Fitting a minibinder to a head-tail adaptor protein

The chemical problem at this site is how to cover a greasy patch that has charges scattered around it. The head-tail adaptor protein presents a helical stretch of leucines and phenylalanines, interspersed with arginines and flanked by strands and loops. A binder has to bury the hydrocarbon without leaving charged groups short of water or a partner.

Target sequence: MATLKQRFNSLAERLFERFESVAVTASFVEPGQLDPITGEEVAPGTDSDPISMQRPQLDQKAREAFGMATDEFLLIALVRTVPEEPVAHRTGVVVDGVRYELKAVGKDPAGATYRLRCAGGA

Starting binder, 67 residues in three helices: QHFLFAFLFYDGDKDVDDVIDKAIRFVLKNHGLPGASPDDDNPSIFNLVLDVAEDAFAESMAKKDDQ

Backbone model:
Amino acid sequence: MATLKQRFNSLAERLFERFESVAVTASFVEPGQLDPITGEEVAPGTDSDPISMQRPQLDQKAREAFGMATDEFLLIALVRTVPEEPVAHRTGVVVDGVRYELKAVGKDPAGATYRLRCAGGA
Amino acid sequence: QHFLFAFLFYDGDKDVDDVIDKAIRFVLKNHGLPGASPDDDNPSIFNLVLDVAEDAFAESMAKKDDQ
Repeated sequence: MATLKQRFNSLAERLFERFESVAVTASFVEPGQLDPITGEEVAPGTDSDPISMQRPQLDQKAREAFGMATDEFLLIALVRTVPEEPVAHRTGVVVDGVRYELKAVGKDPAGATYRLRCAGGA
Repeated sequence: QHFLFAFLFYDGDKDVDDVIDKAIRFVLKNHGLPGASPDDDNPSIFNLVLDVAEDAFAESMAKKDDQ
């Protein structure tokens, strides 16, 4: 018997399928590790496999509610498609070859989608 | 919103694709998206539909502690 959370997750998954034509492809990036003595990279950073996400256009009210700067944007991803939980201020995201910082990571109340506040692309 | 409540509150025979189509049409009508069409794939529509669904889910959870 489907719960409210299960029904919301089904709707979210179908909604992503319906709008796949306008999805962006993004990868998460974890930082490398450095030798604390030599400063040399002892483990490379890693990238996730590409993940289909949505990059919504937010109106002024929504941007104000999130406290978003003009160069910030939101990515929405299905939790089921994300292999490891991203961590704000550590995990980066690459979209169209440009690396962004994650300023915040949130989930909807049903736990179906991540909400990723991205900034700092150059 | 009544159709999203019907889907989320009742274990009916509602097709989720039909629910999404109705939600898209609801959003276009009530939010007045310039130049938007129900047949256009538009990330603004995606976000608005998801927002409406989240609101319906939150309202359902506040009224009922069910599964």

Every structure and outcome here is computed, with each verdict coming from a modelled interface and none from an experiment. Swaps are always in the binder, and each mutant is compared with the template, meaning the best design so far.

The first mutant combines Asp39Glu, Glu54Ile, Phe57Tyr and Lys64Arg, and gives a predicted gain. Glu54 has a salt bridge to target Arg115 but sits close to the like-charged Asp108. Ile54 gives up both, keeps touching target Phe8 and Asp108, and adds Pro109, so a neutral side chain plausibly suits this spot. Tyr57 retains the phenylalanine's contacts, Arg64 reaches target Leu4, and position 39 still has no steady partner. No single swap can take the credit, and all four enter the template.

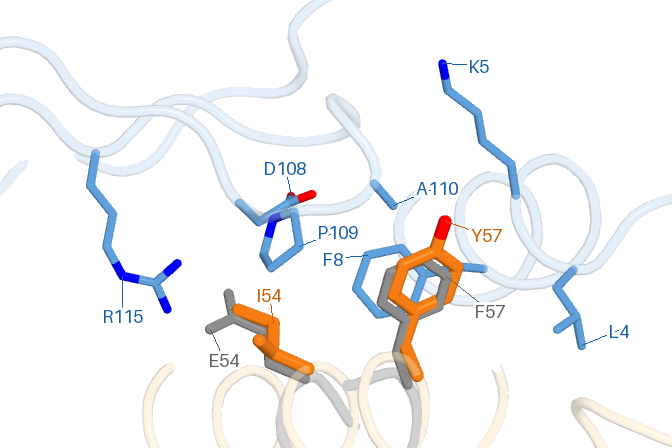
Phe57Tyr and Glu54Ile near target Leu4, Phe8, Asp108, Pro109 and Arg115, with old side chains gray, new ones orange and target residues blue. In every panel, a dashed line is a polar contact in that particular model; the text goes by what most predictions agree on, which may be fewer bonds.

Leu8Thr, Val19Leu, Leu50Pro and Tyr57Glu together bring a large predicted loss. The model cannot place this binder reliably, so only the old contacts offer clues. Proline in the third helix removes a backbone hydrogen-bond donor where Leu50 meets target Leu15, Ile76 and Thr113. Glutamate replaces a ring nestled among target Leu4, Phe8 and Pro109. Either could be costly.

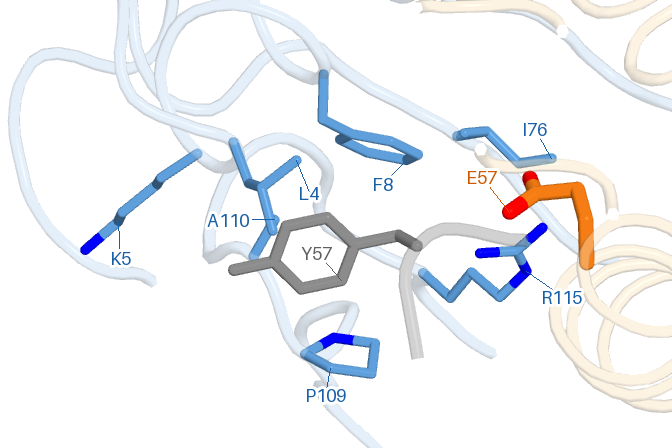
Tyr57Glu, laid onto the earlier pose, near target Leu4, Phe8 and Pro109.

Leu50Ala alone also produces a large predicted loss, again with no dependable bound structure. Alanine is comfortable in helices, so the likely problem is the missing bulk. A methyl group cannot span target Leu15, Ile76 and Thr113 as leucine does.

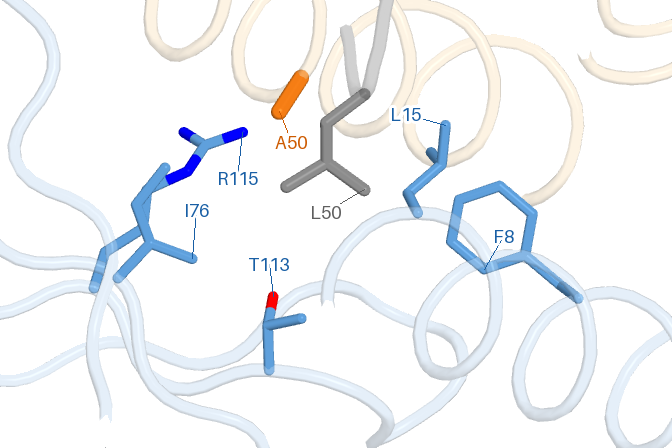
Leu50Ala beside target Leu15, Ile76 and Thr113.

Pairing Asp11Gly with Asp41Ile yields a predicted gain. Position 11, in a loop, only grazes target Arg7 before and after. Asp41 hydrogen-bonds to target Ser21 and touches Val22, whereas Ile41 lies against Phe19 and Val22, trading a polar contact for a greasy one. Binder Asp17 also picks up a salt bridge to target Arg18. Either swap could be responsible, and both are carried forward.

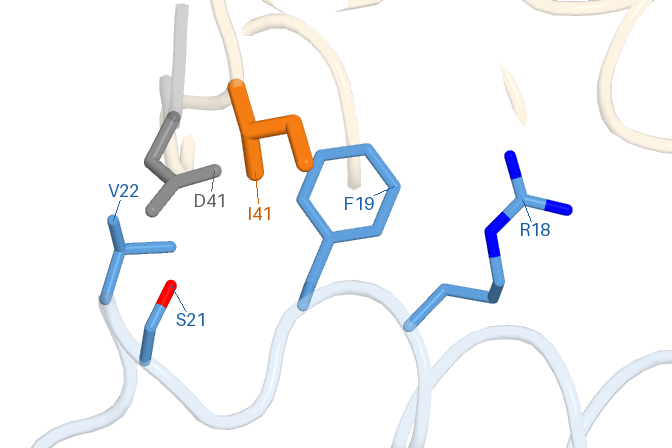
Asp41Ile near target Phe19, Ser21 and Val22.

With Ala53Met, the result is a predicted loss. Alanine only brushes target Phe8 and Leu11, while methionine presses against both. However, binder Phe7 loses its backbone hydrogen bond to target Arg7 and its contact with Leu11, and binder Leu8 leaves target Phe8. The longer side chain seems to fill space at the expense of the first helix.

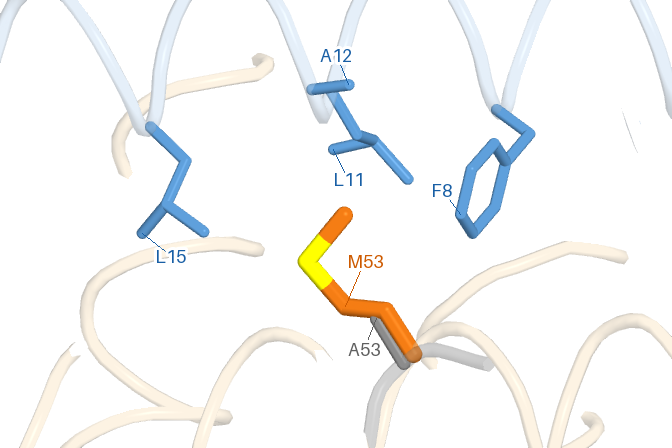
Ala53Met beside target Phe8 and Leu11.

The combination of His31Arg, Ile41Phe, Leu50Ile and Ile54Glu comes out as a predicted loss. Position 31 has no steady contact either way. Phe41 keeps target Phe19 but drops Val22, and Ile50 touches Leu15 in place of Ile76 and Thr113. Glu54 restores both the salt bridge to target Arg115 and the close approach to Asp108. This fits a preference for a neutral residue at 54, without isolating it.

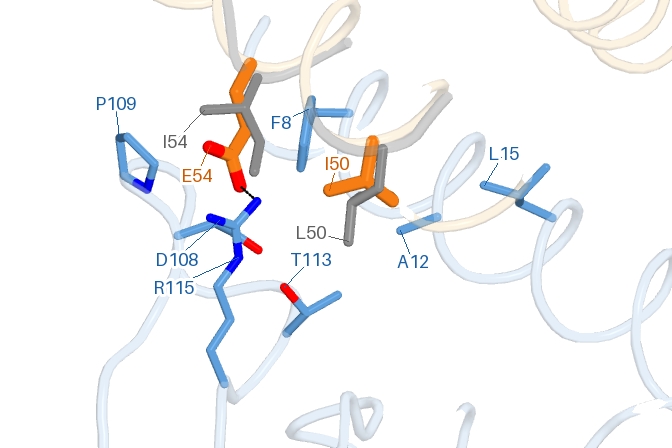
Ile54Glu and Leu50Ile near target Phe8, Leu15, Asp108 and Arg115.

Val16Ile leaves the prediction essentially unchanged. This second-helix position keeps target Leu11 and Arg14 and adds Ser10, while binder Phe7 slips off Leu11. The extra carbon appears to be tolerated but of little use, and valine stays.

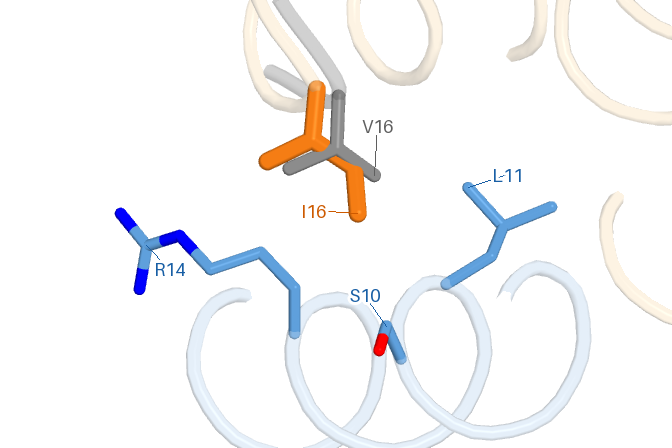
Val16Ile beside target Ser10, Leu11 and Arg14.

For Pro43Arg, the model returns a predicted gain. Proline, early in the third helix, touches target Val22, Arg55 and Pro56. Arginine keeps all three, adds Gln57 and hydrogen-bonds to the backbone of Val22. Binder Glu39 and Asn42 also settle onto the target, though a few contacts go, including that of Ile41 with target Phe19. The added reach and hydrogen bond apparently outweigh the like charge of nearby target Arg55. Arg43 joins the template.

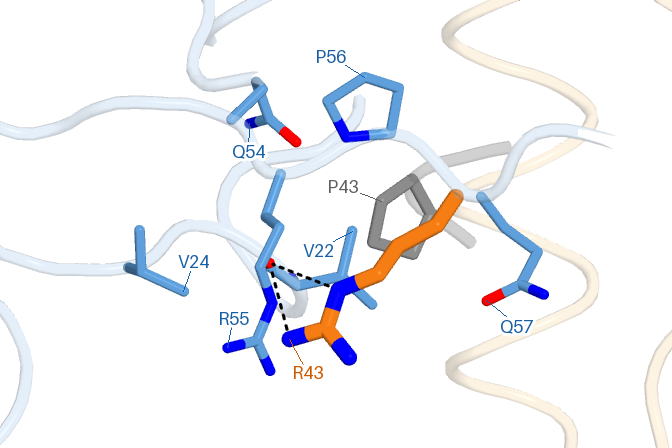
Pro43Arg among target Val22, Arg55, Pro56 and Gln57.

Ile20Asp leads to a large predicted loss. Isoleucine rests against target Arg14 and Leu15, but aspartate abandons both for a salt bridge with Arg18. The first helix shifts too, with binder Phe7 losing its packing against target Arg7 and Leu11. An exposed ion pair is probably poor compensation for buried hydrocarbon.

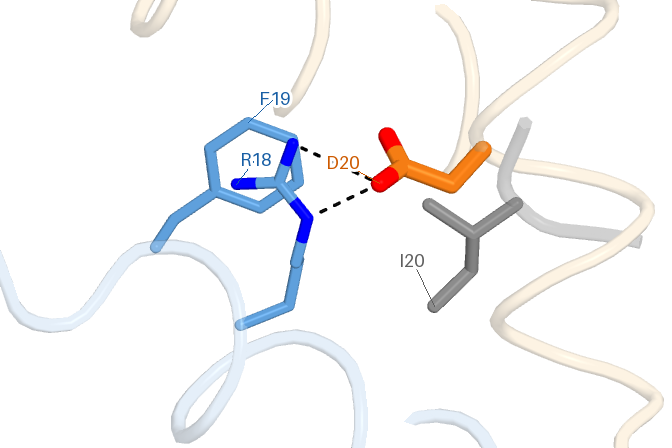
Ile20Asp near target Arg18 and Phe19, with the old binder laid onto the new pose.

One helical turn along, Ile24Thr registers a predicted loss. Isoleucine leans on target Phe19, whereas the smaller, more polar threonine has no steady partner. Binder Arg43 also loses its hydrogen bond to target Val22. Covering the Phe19 ring may help seat this end of the interface.

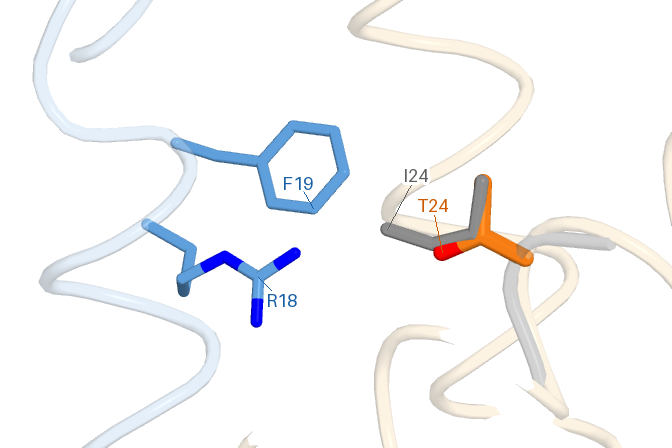
Ile24Thr beside target Arg18 and Phe19.

Ala58Arg makes no appreciable difference to the prediction. Alanine has no lasting contact, and arginine stretches to target Pro109. Such a peripheral touch from a flexible side chain is probably worth little, and the template keeps alanine.

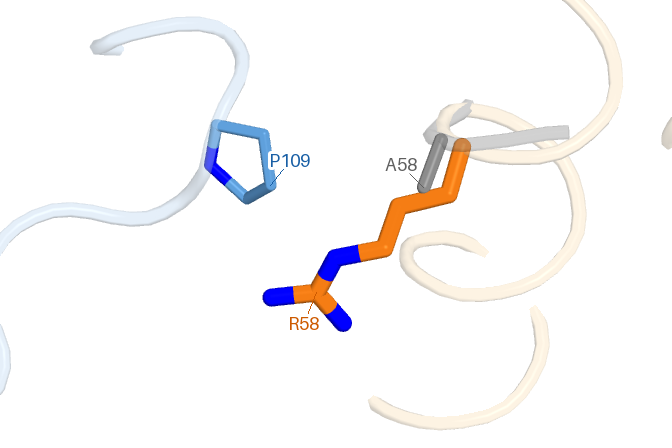
Ala58Arg next to target Pro109.

Making Phe7Ser, Tyr10Asp, Val49Ile and Tyr57Trp at once gives a large predicted loss. Ser7 has none of the phenylalanine's hold on target Arg7 and Leu11, and Asp10 loses a faint contact with Arg7. Ile49 still meets target Leu15, while Trp57 keeps most of the tyrosine's partners and hydrogen-bonds to the backbone of Leu4. Since the first helix rearranges, stripping its two rings is the likelier cause, although tryptophan is not cleared.

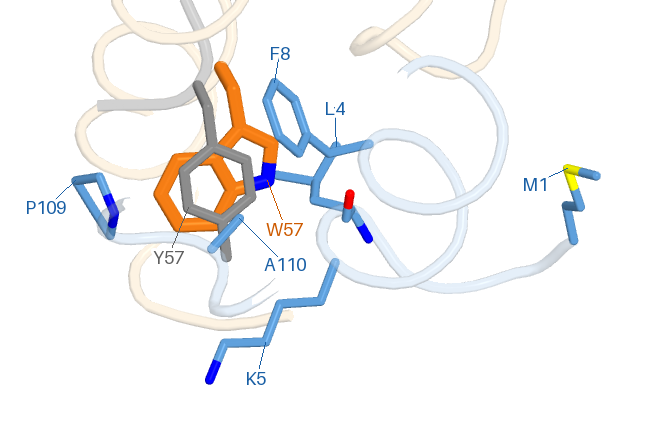
Tyr57Trp among target Leu4, Phe8, Pro109 and Ala110.

A large predicted loss also follows from Leu8Tyr, Ile45Val, Leu50Ser and Tyr57Ser. No credible complex emerges. In the template, Ile45 covers target Phe19, Leu50 covers Leu15 and Ile76, and Tyr57 lies between Leu4 and Pro109, so three hydrophobic contacts shrink at once. Given the alanine result, serine at 50 might be enough by itself.

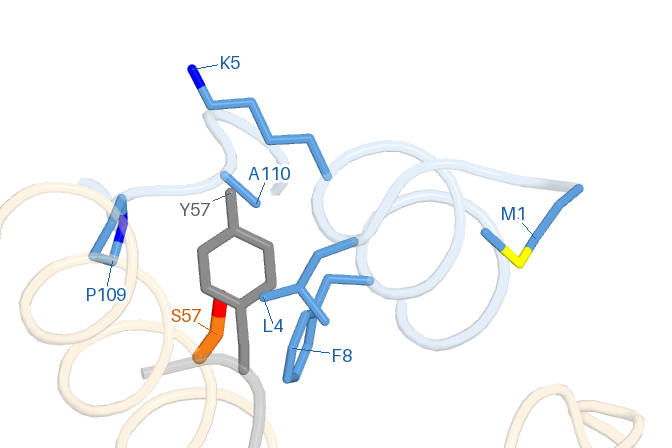
Tyr57Ser near target Leu4, Phe8 and Pro109.

Ser44Arg is neutral in the prediction. A glancing contact with target Gln57 becomes a fuller one, while binder Leu50 loses touch with target Ile76. As at 58, a long side chain on the rim brings no net benefit, and serine remains.

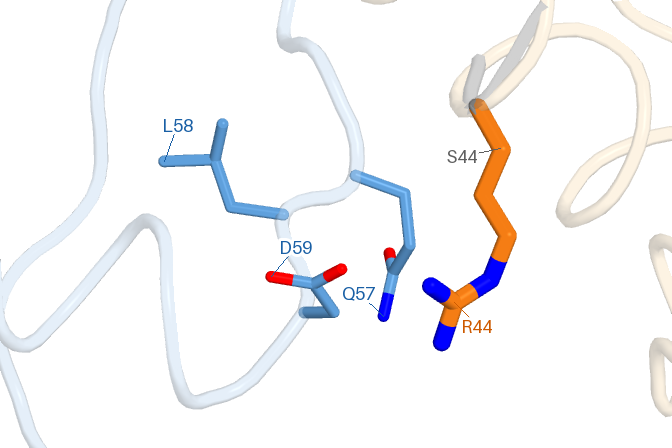
Ser44Arg beside target Gln57, Leu58 and Asp59.

Leu8Met, Asp17Thr, Glu39Thr and Arg43Leu add up to a large predicted loss. Met8 retains the backbone hydrogen bond to target Arg7 but no longer packs against it. Thr17 has one hydrogen bond to target Arg14 where aspartate has salt bridges to Arg14 and Arg18. Thr39 hardly reaches target Val22. Leu43 gains a backbone hydrogen bond with target Gln57 but gives up the one to Val22, along with the Arg55 and Pro56 contacts. The lost polar anchors are plausible causes, though their shares cannot be separated.

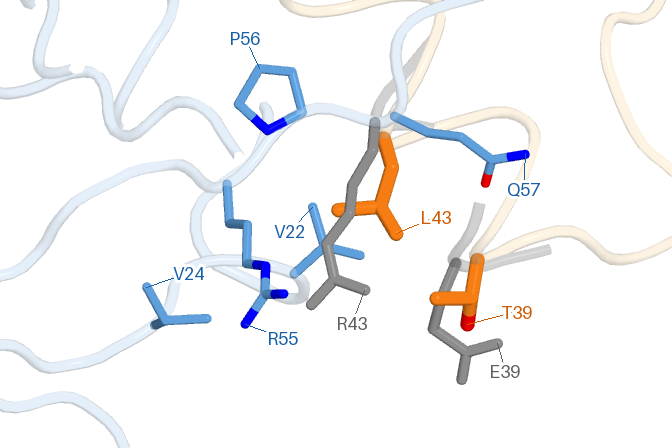
Arg43Leu and Glu39Thr near target Val22, Arg55, Pro56 and Gln57.

Arg43Gln, Ser44Asp, Asn47Gly and Met61Glu show a predicted loss. Gln43 preserves the hydrogen bond to target Val22 but lets go of Pro56 and Gln57, while Asp44 bonds to the Gln57 backbone. Gly47 and Glu61 barely maintain the contacts with target Pro56 and Leu4, respectively, and binder Glu39 and Asn42 lift away. Thinner packing, perhaps with a glycine-loosened helix, may outweigh the extra hydrogen bond.

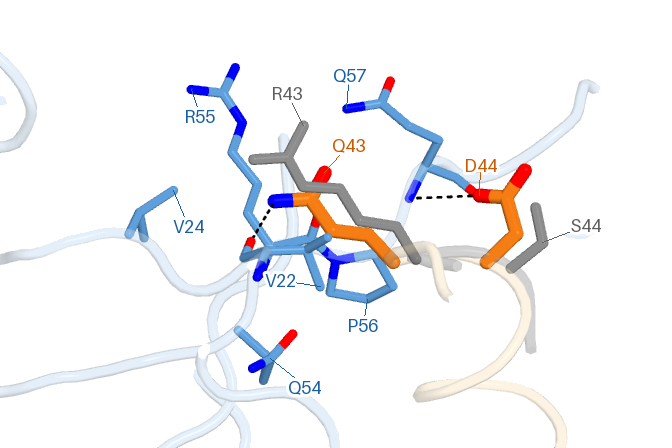
Arg43Gln and Ser44Asp near target Val22, Arg55, Pro56 and Gln57.

The best design overall is therefore the Pro43Arg mutant, which also carries Asp11Gly, Asp39Glu, Asp41Ile, Glu54Ile, Phe57Tyr and Lys64Arg. It has a confidently modelled interface and a large predicted gain over the start.

Final sequence: QHFLFAFLFYGGDKDVDDVIDKAIRFVLKNHGLPGASPEDINRSIFNLVLDVAIDAYAESMAKRDDQ

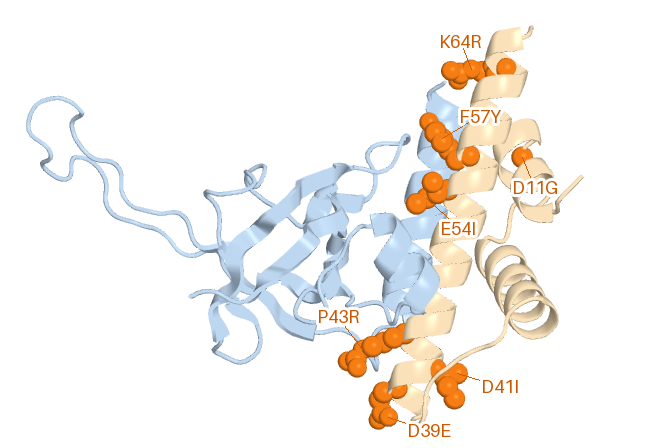
The final complex, with the target pale blue, the binder pale orange and side chains that differ from the start as orange spheres.

Above all, the predictions favor hydrophobic cover for target Leu15, Phe19 and Ile76. Single swaps support leucine at binder position 50 and isoleucine at 20 and 24. Binder Phe46 sits among target Leu15, Phe16 and Phe19, but is never varied. Combined swaps suggest, less firmly, aromatic rings at 7 and 57 and a neutral hydrophobic residue at 54, near target Phe8 and Asp108.

Around that core, the predictions favor arginine at binder position 43, reaching the backbone of target Val22, and probably an acid at 17, facing target Arg14 and Arg18. Position 53 does better with alanine than methionine, and extra bulk at 16, 44 or 58 offers little. The main things to avoid are shrinking the core side chains, making them polar, and trading their packing for a salt bridge.